# Design review: a minibinder against an ASCH domain-containing protein

The target, an ASCH domain-containing protein from Alphaproteobacteria: MVSCNFKKRFAEPILAGTKAQTIRANRKRHARPGELTHLFTGMRTKYCRRLGVSVCIEATPIRMDLRQGVVFCNDGWIRSQEDLDAFAVRDGFGCWDELVAFWAAEHPGIDEFDGMLIRWQPLVAADPLAIAGAAA

The starting design, a 92-residue minibinder: NKYSKKQKKAYLKMIFKEAQESESADDILAFYSEAESLAGSKKAAKEVRKIREKLIAANGEYDSEDDVKDPAWVKLLKAGAKVIFPIVMASL

This is the structural model for those sequences.
Amino acid sequence: MVSCNFKKRFAEPILAGTKAQTIRANRKRHARPGELTHLFTGMRTKYCRRLGVSVCIEATPIRMDLRQGVVFCNDGWIRSQEDLDAFAVRDGFGCWDELVAFWAAEHPGIDEFDGMLIRWQPLVAADPLAIAGAAA
Amino acid sequence: NKYSKKQKKAYLKMIFKEAQESESADDILAFYSEAESLAGSKKAAKEVRKIREKLIAANGEYDSEDDVKDPAWVKLLKAGAKVIFPIVMASL
């Protein structure tokens, strides 16, 4: 079983389906396409909230230059302010500057982030027991 | 609830096996939360929550998106999962 722990600010976008991706360091095995991913906030506290479970549909290497404002993913570069803001919105932020501020708080001193982009089927469509039954 | 007891038991067995094979504390804690949600009685759900809270309190709480690399903690969480599994299975 593969899980992702989120800050509480992301609970409502994840439940609404407007956030269906995350960017993670390669510190543990991530979900692969076709595998279930379990989505939580506060997993390591008494306030743990189970958001749901969905199927991973993408796991792709990603590099972000947070100082220069460049993202490399899916064999393409994201460099314009418009495209950076759109990327940040897909990741659950209001704009690129919010994403950069969040990253600076979570990863002090990291100007270039290497990790994995993980996308899942938006939770509004997901049913973990139906997904598990189909996989069997 | 439109899922049968048999479907719930099969799902619980699958996620328990995955938790026992895991090297991630978060992935094993995910089993705890899923097992609590699947529990067929409030008593079983409360016992699962009590075990989770006791272990988290002993390890210390933290709020980071990054997982912790701690084999001793993983071993304790696997032991707790072995207690939780029969409690929840029996409640179904």

The site combined target strands carrying S3, H38, F40 and R50 with a basic region around K7, R24, K28 and R44. The binder's second helix lay across the strands, an acidic loop after its third helix faced the basic region, and its N-terminal end reached target D127 and L129. Below, target residues are marked as such, and all others belong to the binder.

All structures and outcomes here were computed, so they are plausible predictions that no measurement has verified.

## 1. Positions 3 and 27

Binding-wise, the mutant with Y to Q at position 3 and D to E at position 27 was predicted to be impaired. In the second helix, D27 had hydrogen-bonded to target S3 and paired with target K28. The longer glutamate kept only a contact with target M1, suggesting that reach mattered as well as charge. Q3 also let go of target D127 and L129, so either swap could have been responsible.

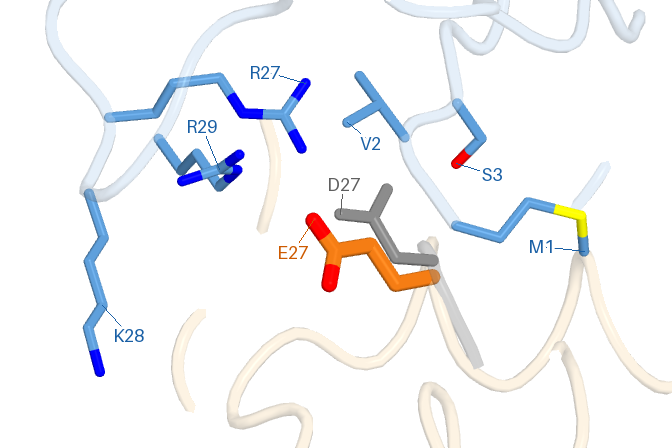
D to E at position 27, with the old side chain gray, the new one orange, and target residues including M1, S3 and K28 blue. Dashes in these pictures mark polar contacts in a single prediction; the discussion ignores those that don't recur across predictions.

## 2. Positions 26 and 66

For D to E at position 26 with D to L at position 66, the predicted direction of binding was downward. E26, in the second helix, kept the salt bridge to target R44 but lost a backbone hydrogen bond to target S3. In the acidic loop, L66 traded a backbone bond to target R44 for contact with target H107, which apparently did not repay the polar losses.

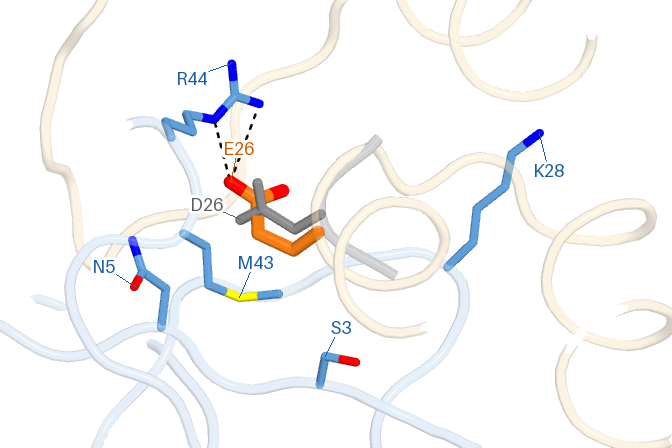
D to E at position 26, beside target S3, M43 and R44.

## 3. Positions 37 and 65

When S to G at position 37 and E to S at position 65 entered the current lead, modelled binding weakened. Loop residue E65 had rested against target F6 and K7 and formed a salt bridge with target R24. Serine kept only a backbone bond to that arginine. S37 had merely grazed target R50, though glycine might also have destabilized the second helix.

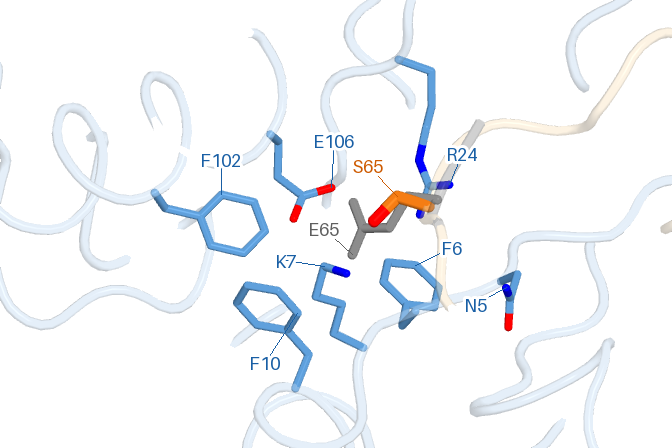
E to S at position 65, with target F6, K7 and R24.

## 4. Positions 63 and 73

The mutant with D to N at position 63 and W to F at position 73 behaved in the model as an improved binder, and became the current lead. N63 gave up the loop's salt bridge to target K7 but kept its backbone bond there, while E65 gained contact with target N5. Position 73, in the fourth helix, had no lasting contact with either ring. The contacts did not readily explain the gain.

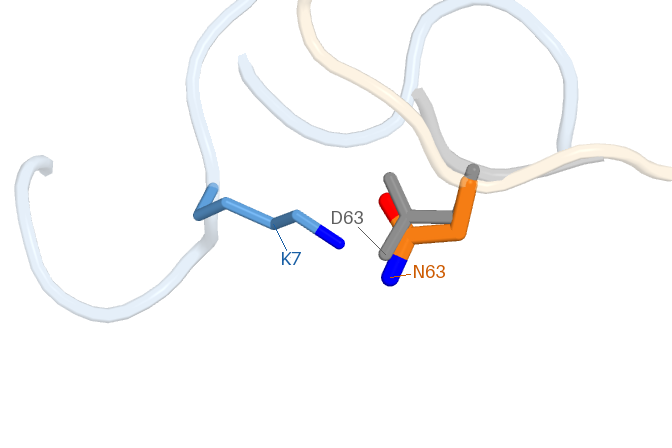
D to N at position 63, next to target K7.

## 5. Positions 26 and 33

With D to N at position 26 and S to D at position 33, the predicted grip was far looser than before. N26 replaced the salt bridge to target R44 with a hydrogen bond. D33 still lay against target F40, placing a charge beside a hydrophobic ring, where shedding water was probably costly. Nearby, A30 and E34 lost touch with target M1.

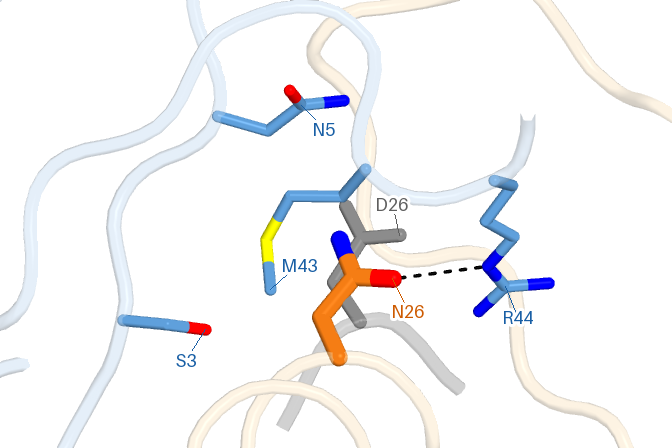
D to N at position 26, near target S3, M43 and R44.

## 6. Positions 65 and 67

According to the model, E to R at position 65 with D to Q at position 67 likely diminished binding greatly. E65 and D67 had formed salt bridges with target R24 and K28, respectively. Neither replacement held a lasting contact, and the binder shifted on the target. Making this loop more positive plausibly set it against the basic surface.

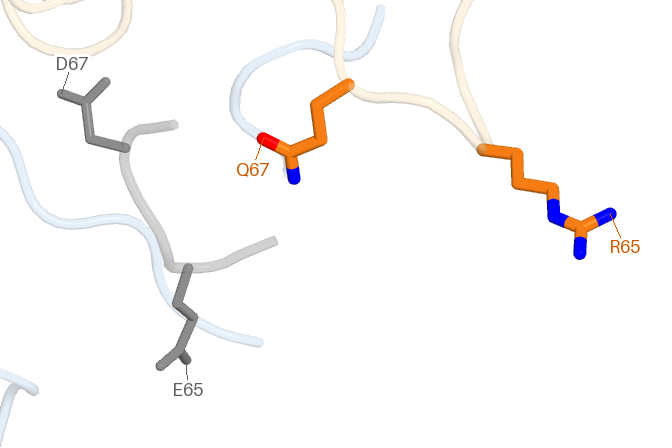
E to R at position 65 and D to Q at position 67, with the old binder overlaid on the new pose.

## 7. Positions 26 and 34

In predicted binding, the mutant with D to N at position 26 and E to Y at position 34 was improved, and both swaps were carried forward. Y34 gave up a salt bridge to target R50 but lay against that arginine and hydrogen-bonded to target H38. S33 and S37 gained hydrogen bonds to target R50.

N26 again traded its salt bridge with target R44 for a hydrogen bond. Mutant 5 shared that swap, so the contrast pointed to the partner swaps, with a polar aromatic ring apparently suiting this strand surface.

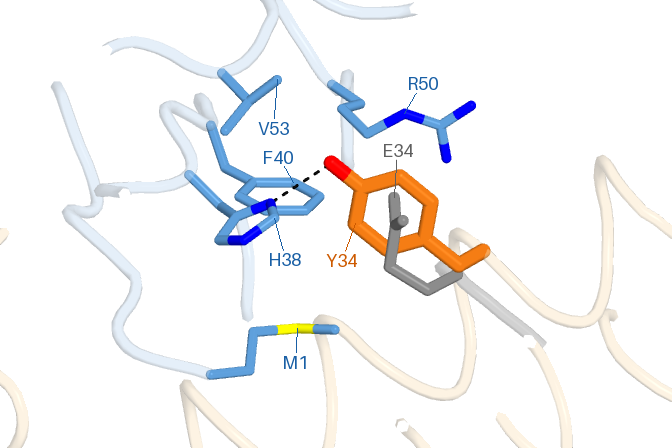
E to Y at position 34, among target M1, H38, F40 and R50.

## 8. Positions 15 and 27

For I to V at position 15 with D to I at position 27, computed binding moved sharply downward. V15, in the first helix, still met target M1. Isoleucine at position 27 could not reproduce aspartate's hydrogen bonds to target S3 and only brushed the surface. That looked the likelier cause, although the swaps were not separated.

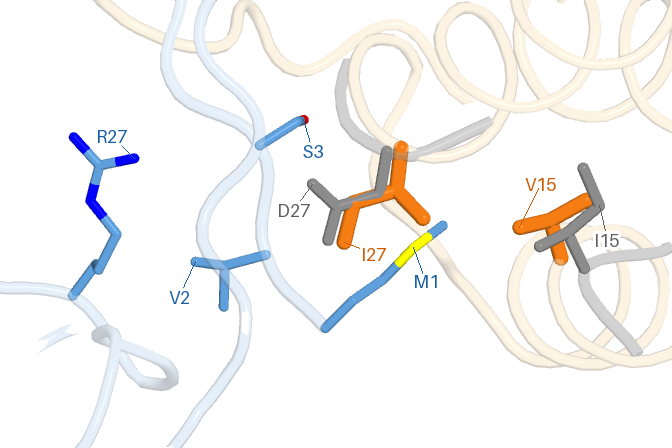
D to I at position 27 and I to V at position 15, with target M1, V2 and S3.

## 9. Positions 65 and 67

Introducing E to W at position 65 and D to E at position 67 into the current lead weakened predicted binding. Tryptophan nestled against target F6, F10 and F102, but lost the salt bridge to target R24 and the hydrogen bond to the backbone of target K7. E67 dropped the pairing that D67 had made with target R44. Added bulk seemed a poor substitute for matched charges.

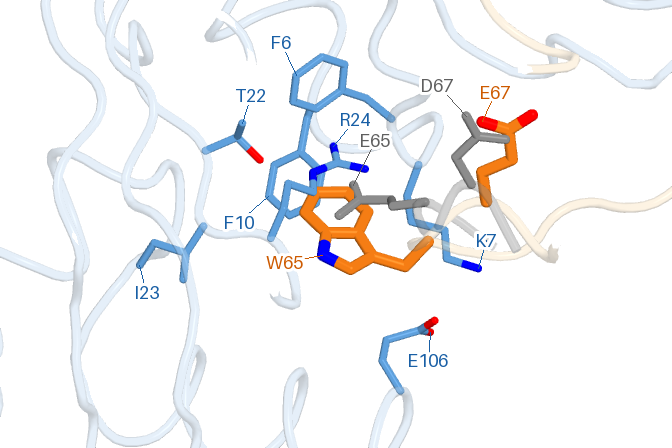
E to W at position 65 and D to E at position 67, with target F6, K7, F10 and R24.

## 10. Positions 3 and 27

The mutant with Y to F at position 3 and D to E at position 27 was modelled as a severely compromised binder. F3 stayed against target L129 but lacked the hydroxyl that had bonded to the backbone of target A130. E27 lost the hydrogen bonds to target S3, as in mutant 1. The repetition cast suspicion on glutamate's extra length, though position 3 changed both times.

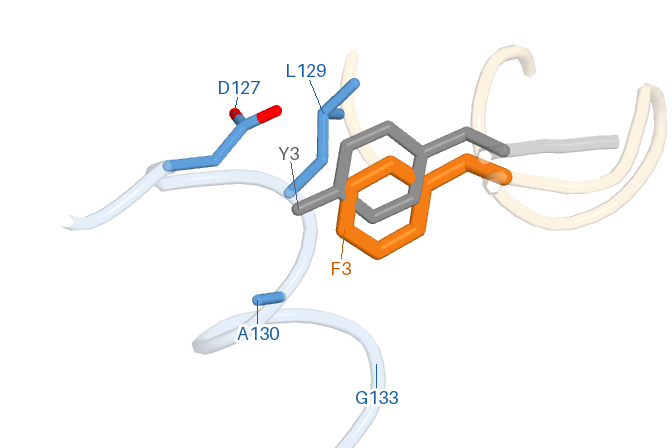
Y to F at position 3, beside target D127, L129 and A130.

## 11. Positions 64 and 73

After S to D at position 64 and F to Y at position 73, the computed grip was looser. D64 kept its backbone bond to target N5 and added one to target R44, but brought its charge close to target E106. Repulsion there may have outweighed the new bond. Y73 lost only a glancing contact with target R44.

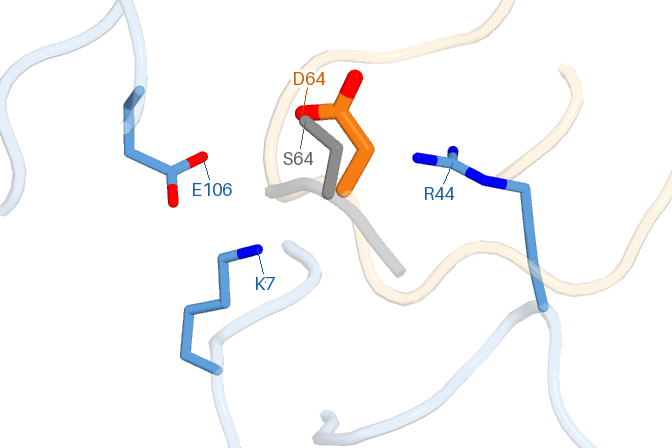
S to D at position 64, with target K7, R44 and E106.

## 12. Positions 30 and 70

By the model's account, A to R at position 30 with D to E at position 70 likely reduced binding by a large margin. A30 had fitted against target M1 and F40. Arginine added contacts with target H38 and S3, and E70 paired with target R44. However, I15 and E18 lost their hold on target M1, suggesting that the large side chain crowded a snug patch.

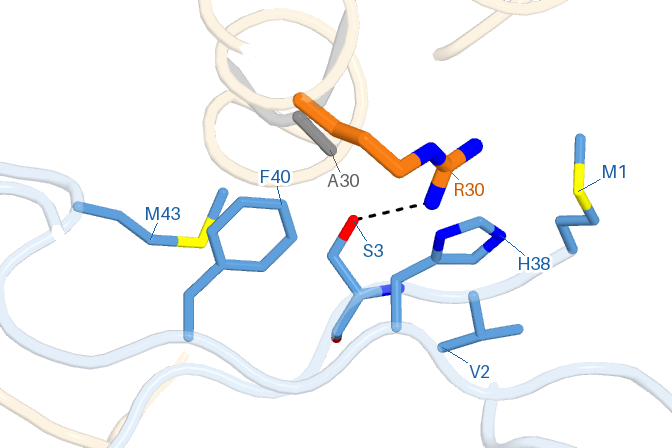
A to R at position 30, among target M1, S3, H38 and F40.

## 13. Positions 3 and 62

Binding-wise, the mutant with Y to H at position 3 and Y to D at position 62 was predicted to be improved, and it became the current lead. H3 stayed against target L129 and hydrogen-bonded to target D127 instead of target A130. D62 retained tyrosine's backbone bond and packing with target R44 and added a salt bridge, while S64 and D66 gained hydrogen bonds to the same arginine. Either swap could have supplied the benefit.

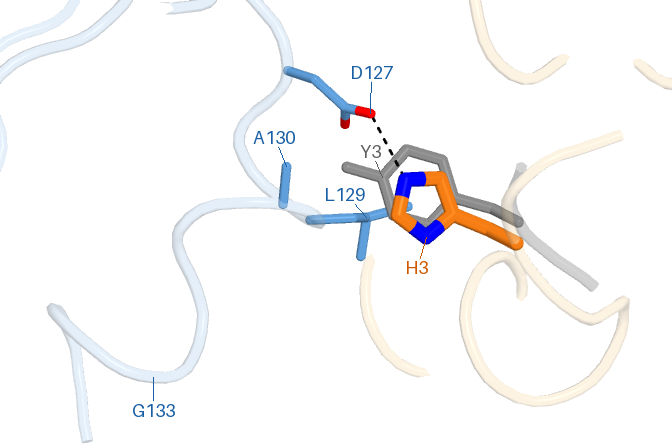
Y to H at position 3, near target D127, L129 and A130.

## 14. Positions 3 and 26

For H to Y at position 3 with N to D at position 26, predicted binding barely moved, and the current lead was kept. Y3 lost histidine's contacts with target D127 and L129. D26 recovered its salt bridge to target R44 and its backbone bond to target S3. These changes may have cancelled, or each may have mattered little.

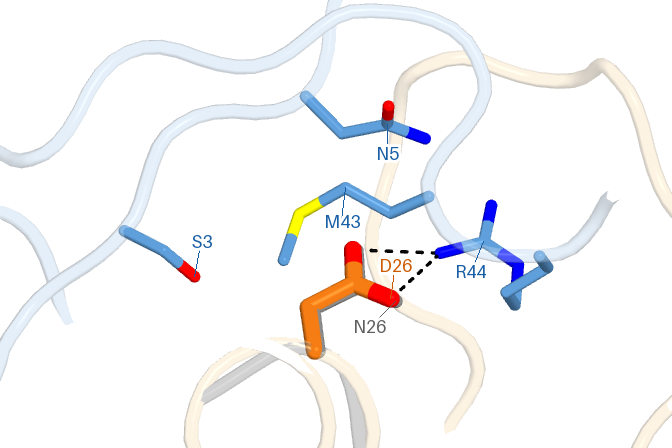
N to D at position 26, with target S3, M43 and R44.

## 15. Positions 15 and 63

When I to S at position 15 and N to H at position 63 were introduced, modelled binding weakened greatly. The small, polar serine scarcely reached target M1, probably sacrificing useful hydrophobic packing. H63 touched target T45 and lost the backbone bond to target K7 that both aspartate and asparagine had made. Either loss could have contributed.

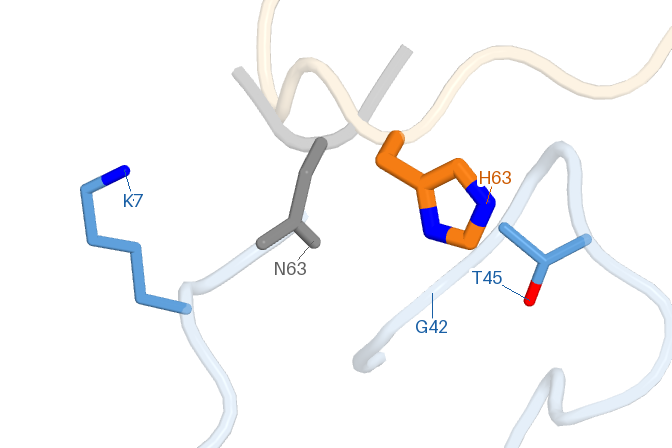
N to H at position 63, beside target K7, G42 and T45.

## 16. Positions 65 and 67

The mutant with E to D at position 65 and D to G at position 67 behaved as a compromised binder in the prediction. D65 kept the charge but none of glutamate's steady contacts, presumably being too short to span target K7 and R24. G67 lost the salt bridge to target K28 and may have made the loop floppier.

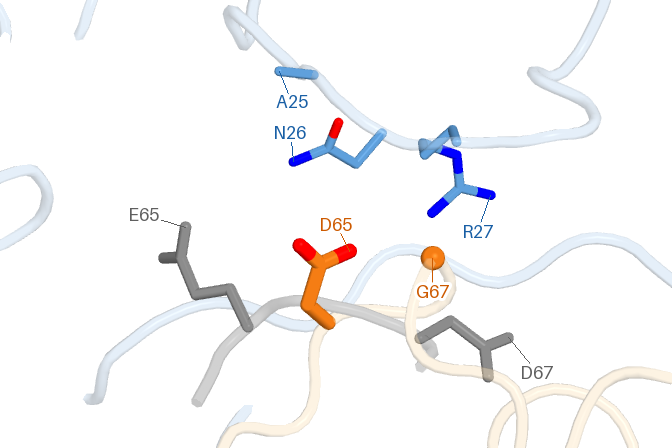
E to D at position 65 and D to G at position 67, with the old binder overlaid on the new pose near target A25, N26 and R27.

## 17. Positions 52 and 65

With R to N at position 52 and E to I at position 65, the expected grip was much looser. From the third helix, R52 had reached the backbone of target T45, a hydrogen bond the shorter asparagine did not make. I65 touched target K7 and E106 but could not form the salt bridge to target R24. Both polar losses plausibly counted.

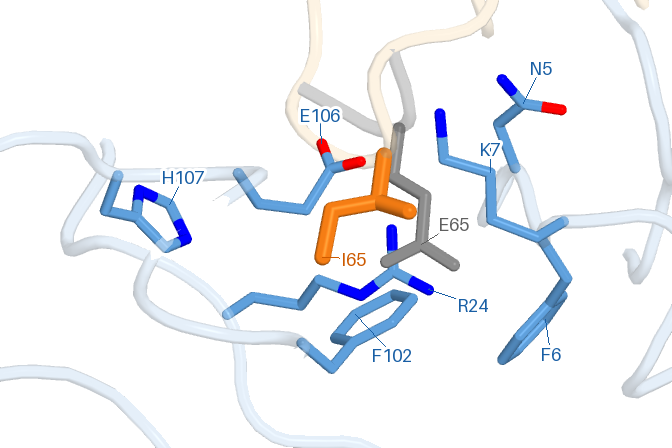
E to I at position 65, among target F6, K7, R24 and E106.

## 18. Positions 26 and 34

The model indicated that N to D at position 26 with Y to N at position 34 likely diminished binding. N34 only skimmed target M1, H38, R50 and P128, which tyrosine had covered, and S33 lost its hydrogen bonds to target R50. D26 regained the same contacts as in mutant 14, making the missing ring the more probable cause.

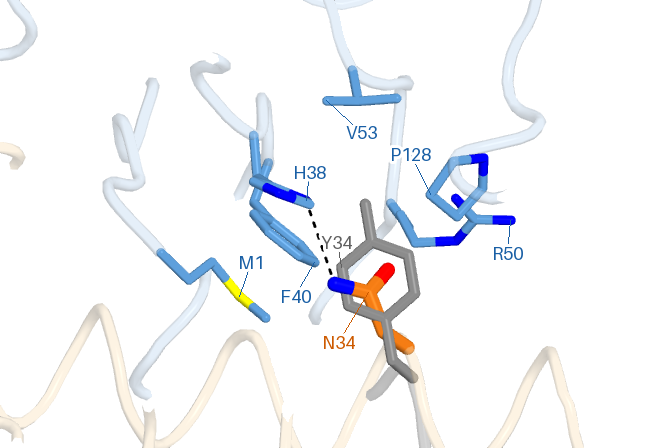
Y to N at position 34, with target M1, H38, R50 and P128.

## The resulting design and what the target wanted

The best design overall was mutant 13: NKHSKKQKKAYLKMIFKEAQESESANDILAFYSYAESLAGSKKAAKEVRKIREKLIAANGEDNSEDDVKDPAFVKLLKAGAKVIFPIVMASL

It carried H3, N26, Y34, D62, N63 and F73, accumulated from mutants 4, 7 and 13. It was predicted to bind far better than the start, with a confidently modelled interface.

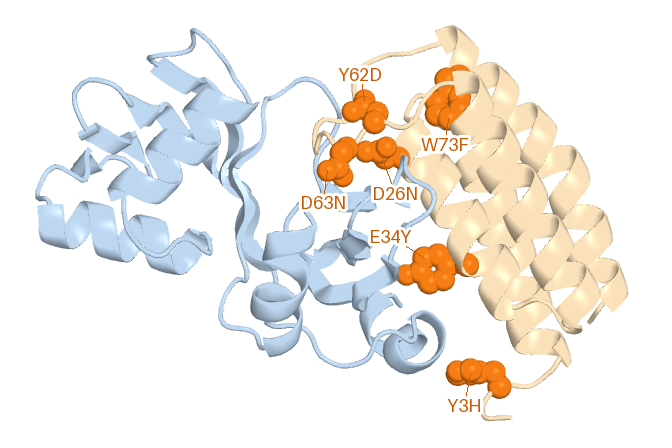
The whole final complex, with the target pale blue, the binder pale orange, and side chains that differ from the start as orange spheres.

Because swaps came in pairs, preferences at single positions remained inferences. Along the helices, the predictions favored hydrophobic I15 against target M1, short acidic D27 at target S3, small A30 and S33 over target F40, and aromatic Y34 beside target H38 and R50. Position 26 appeared to accept aspartate or asparagine. At the edges, the favored design placed H3 by target D127 and the long R52 by target T45.

In the loop, the predictions favored acids placed at particular basic partners: D62 at target R44, E65 at target R24 and D67 near target K28. Every mutant that replaced E65 fared worse, whereas position 63 did not need a charge.

The predictions argued against bulk at position 30, an acid facing target F40 or E106, a longer or nonpolar side chain at position 27, and a positive charge at position 65. At positions 27 and 65, they favored matching side-chain length as carefully as charge.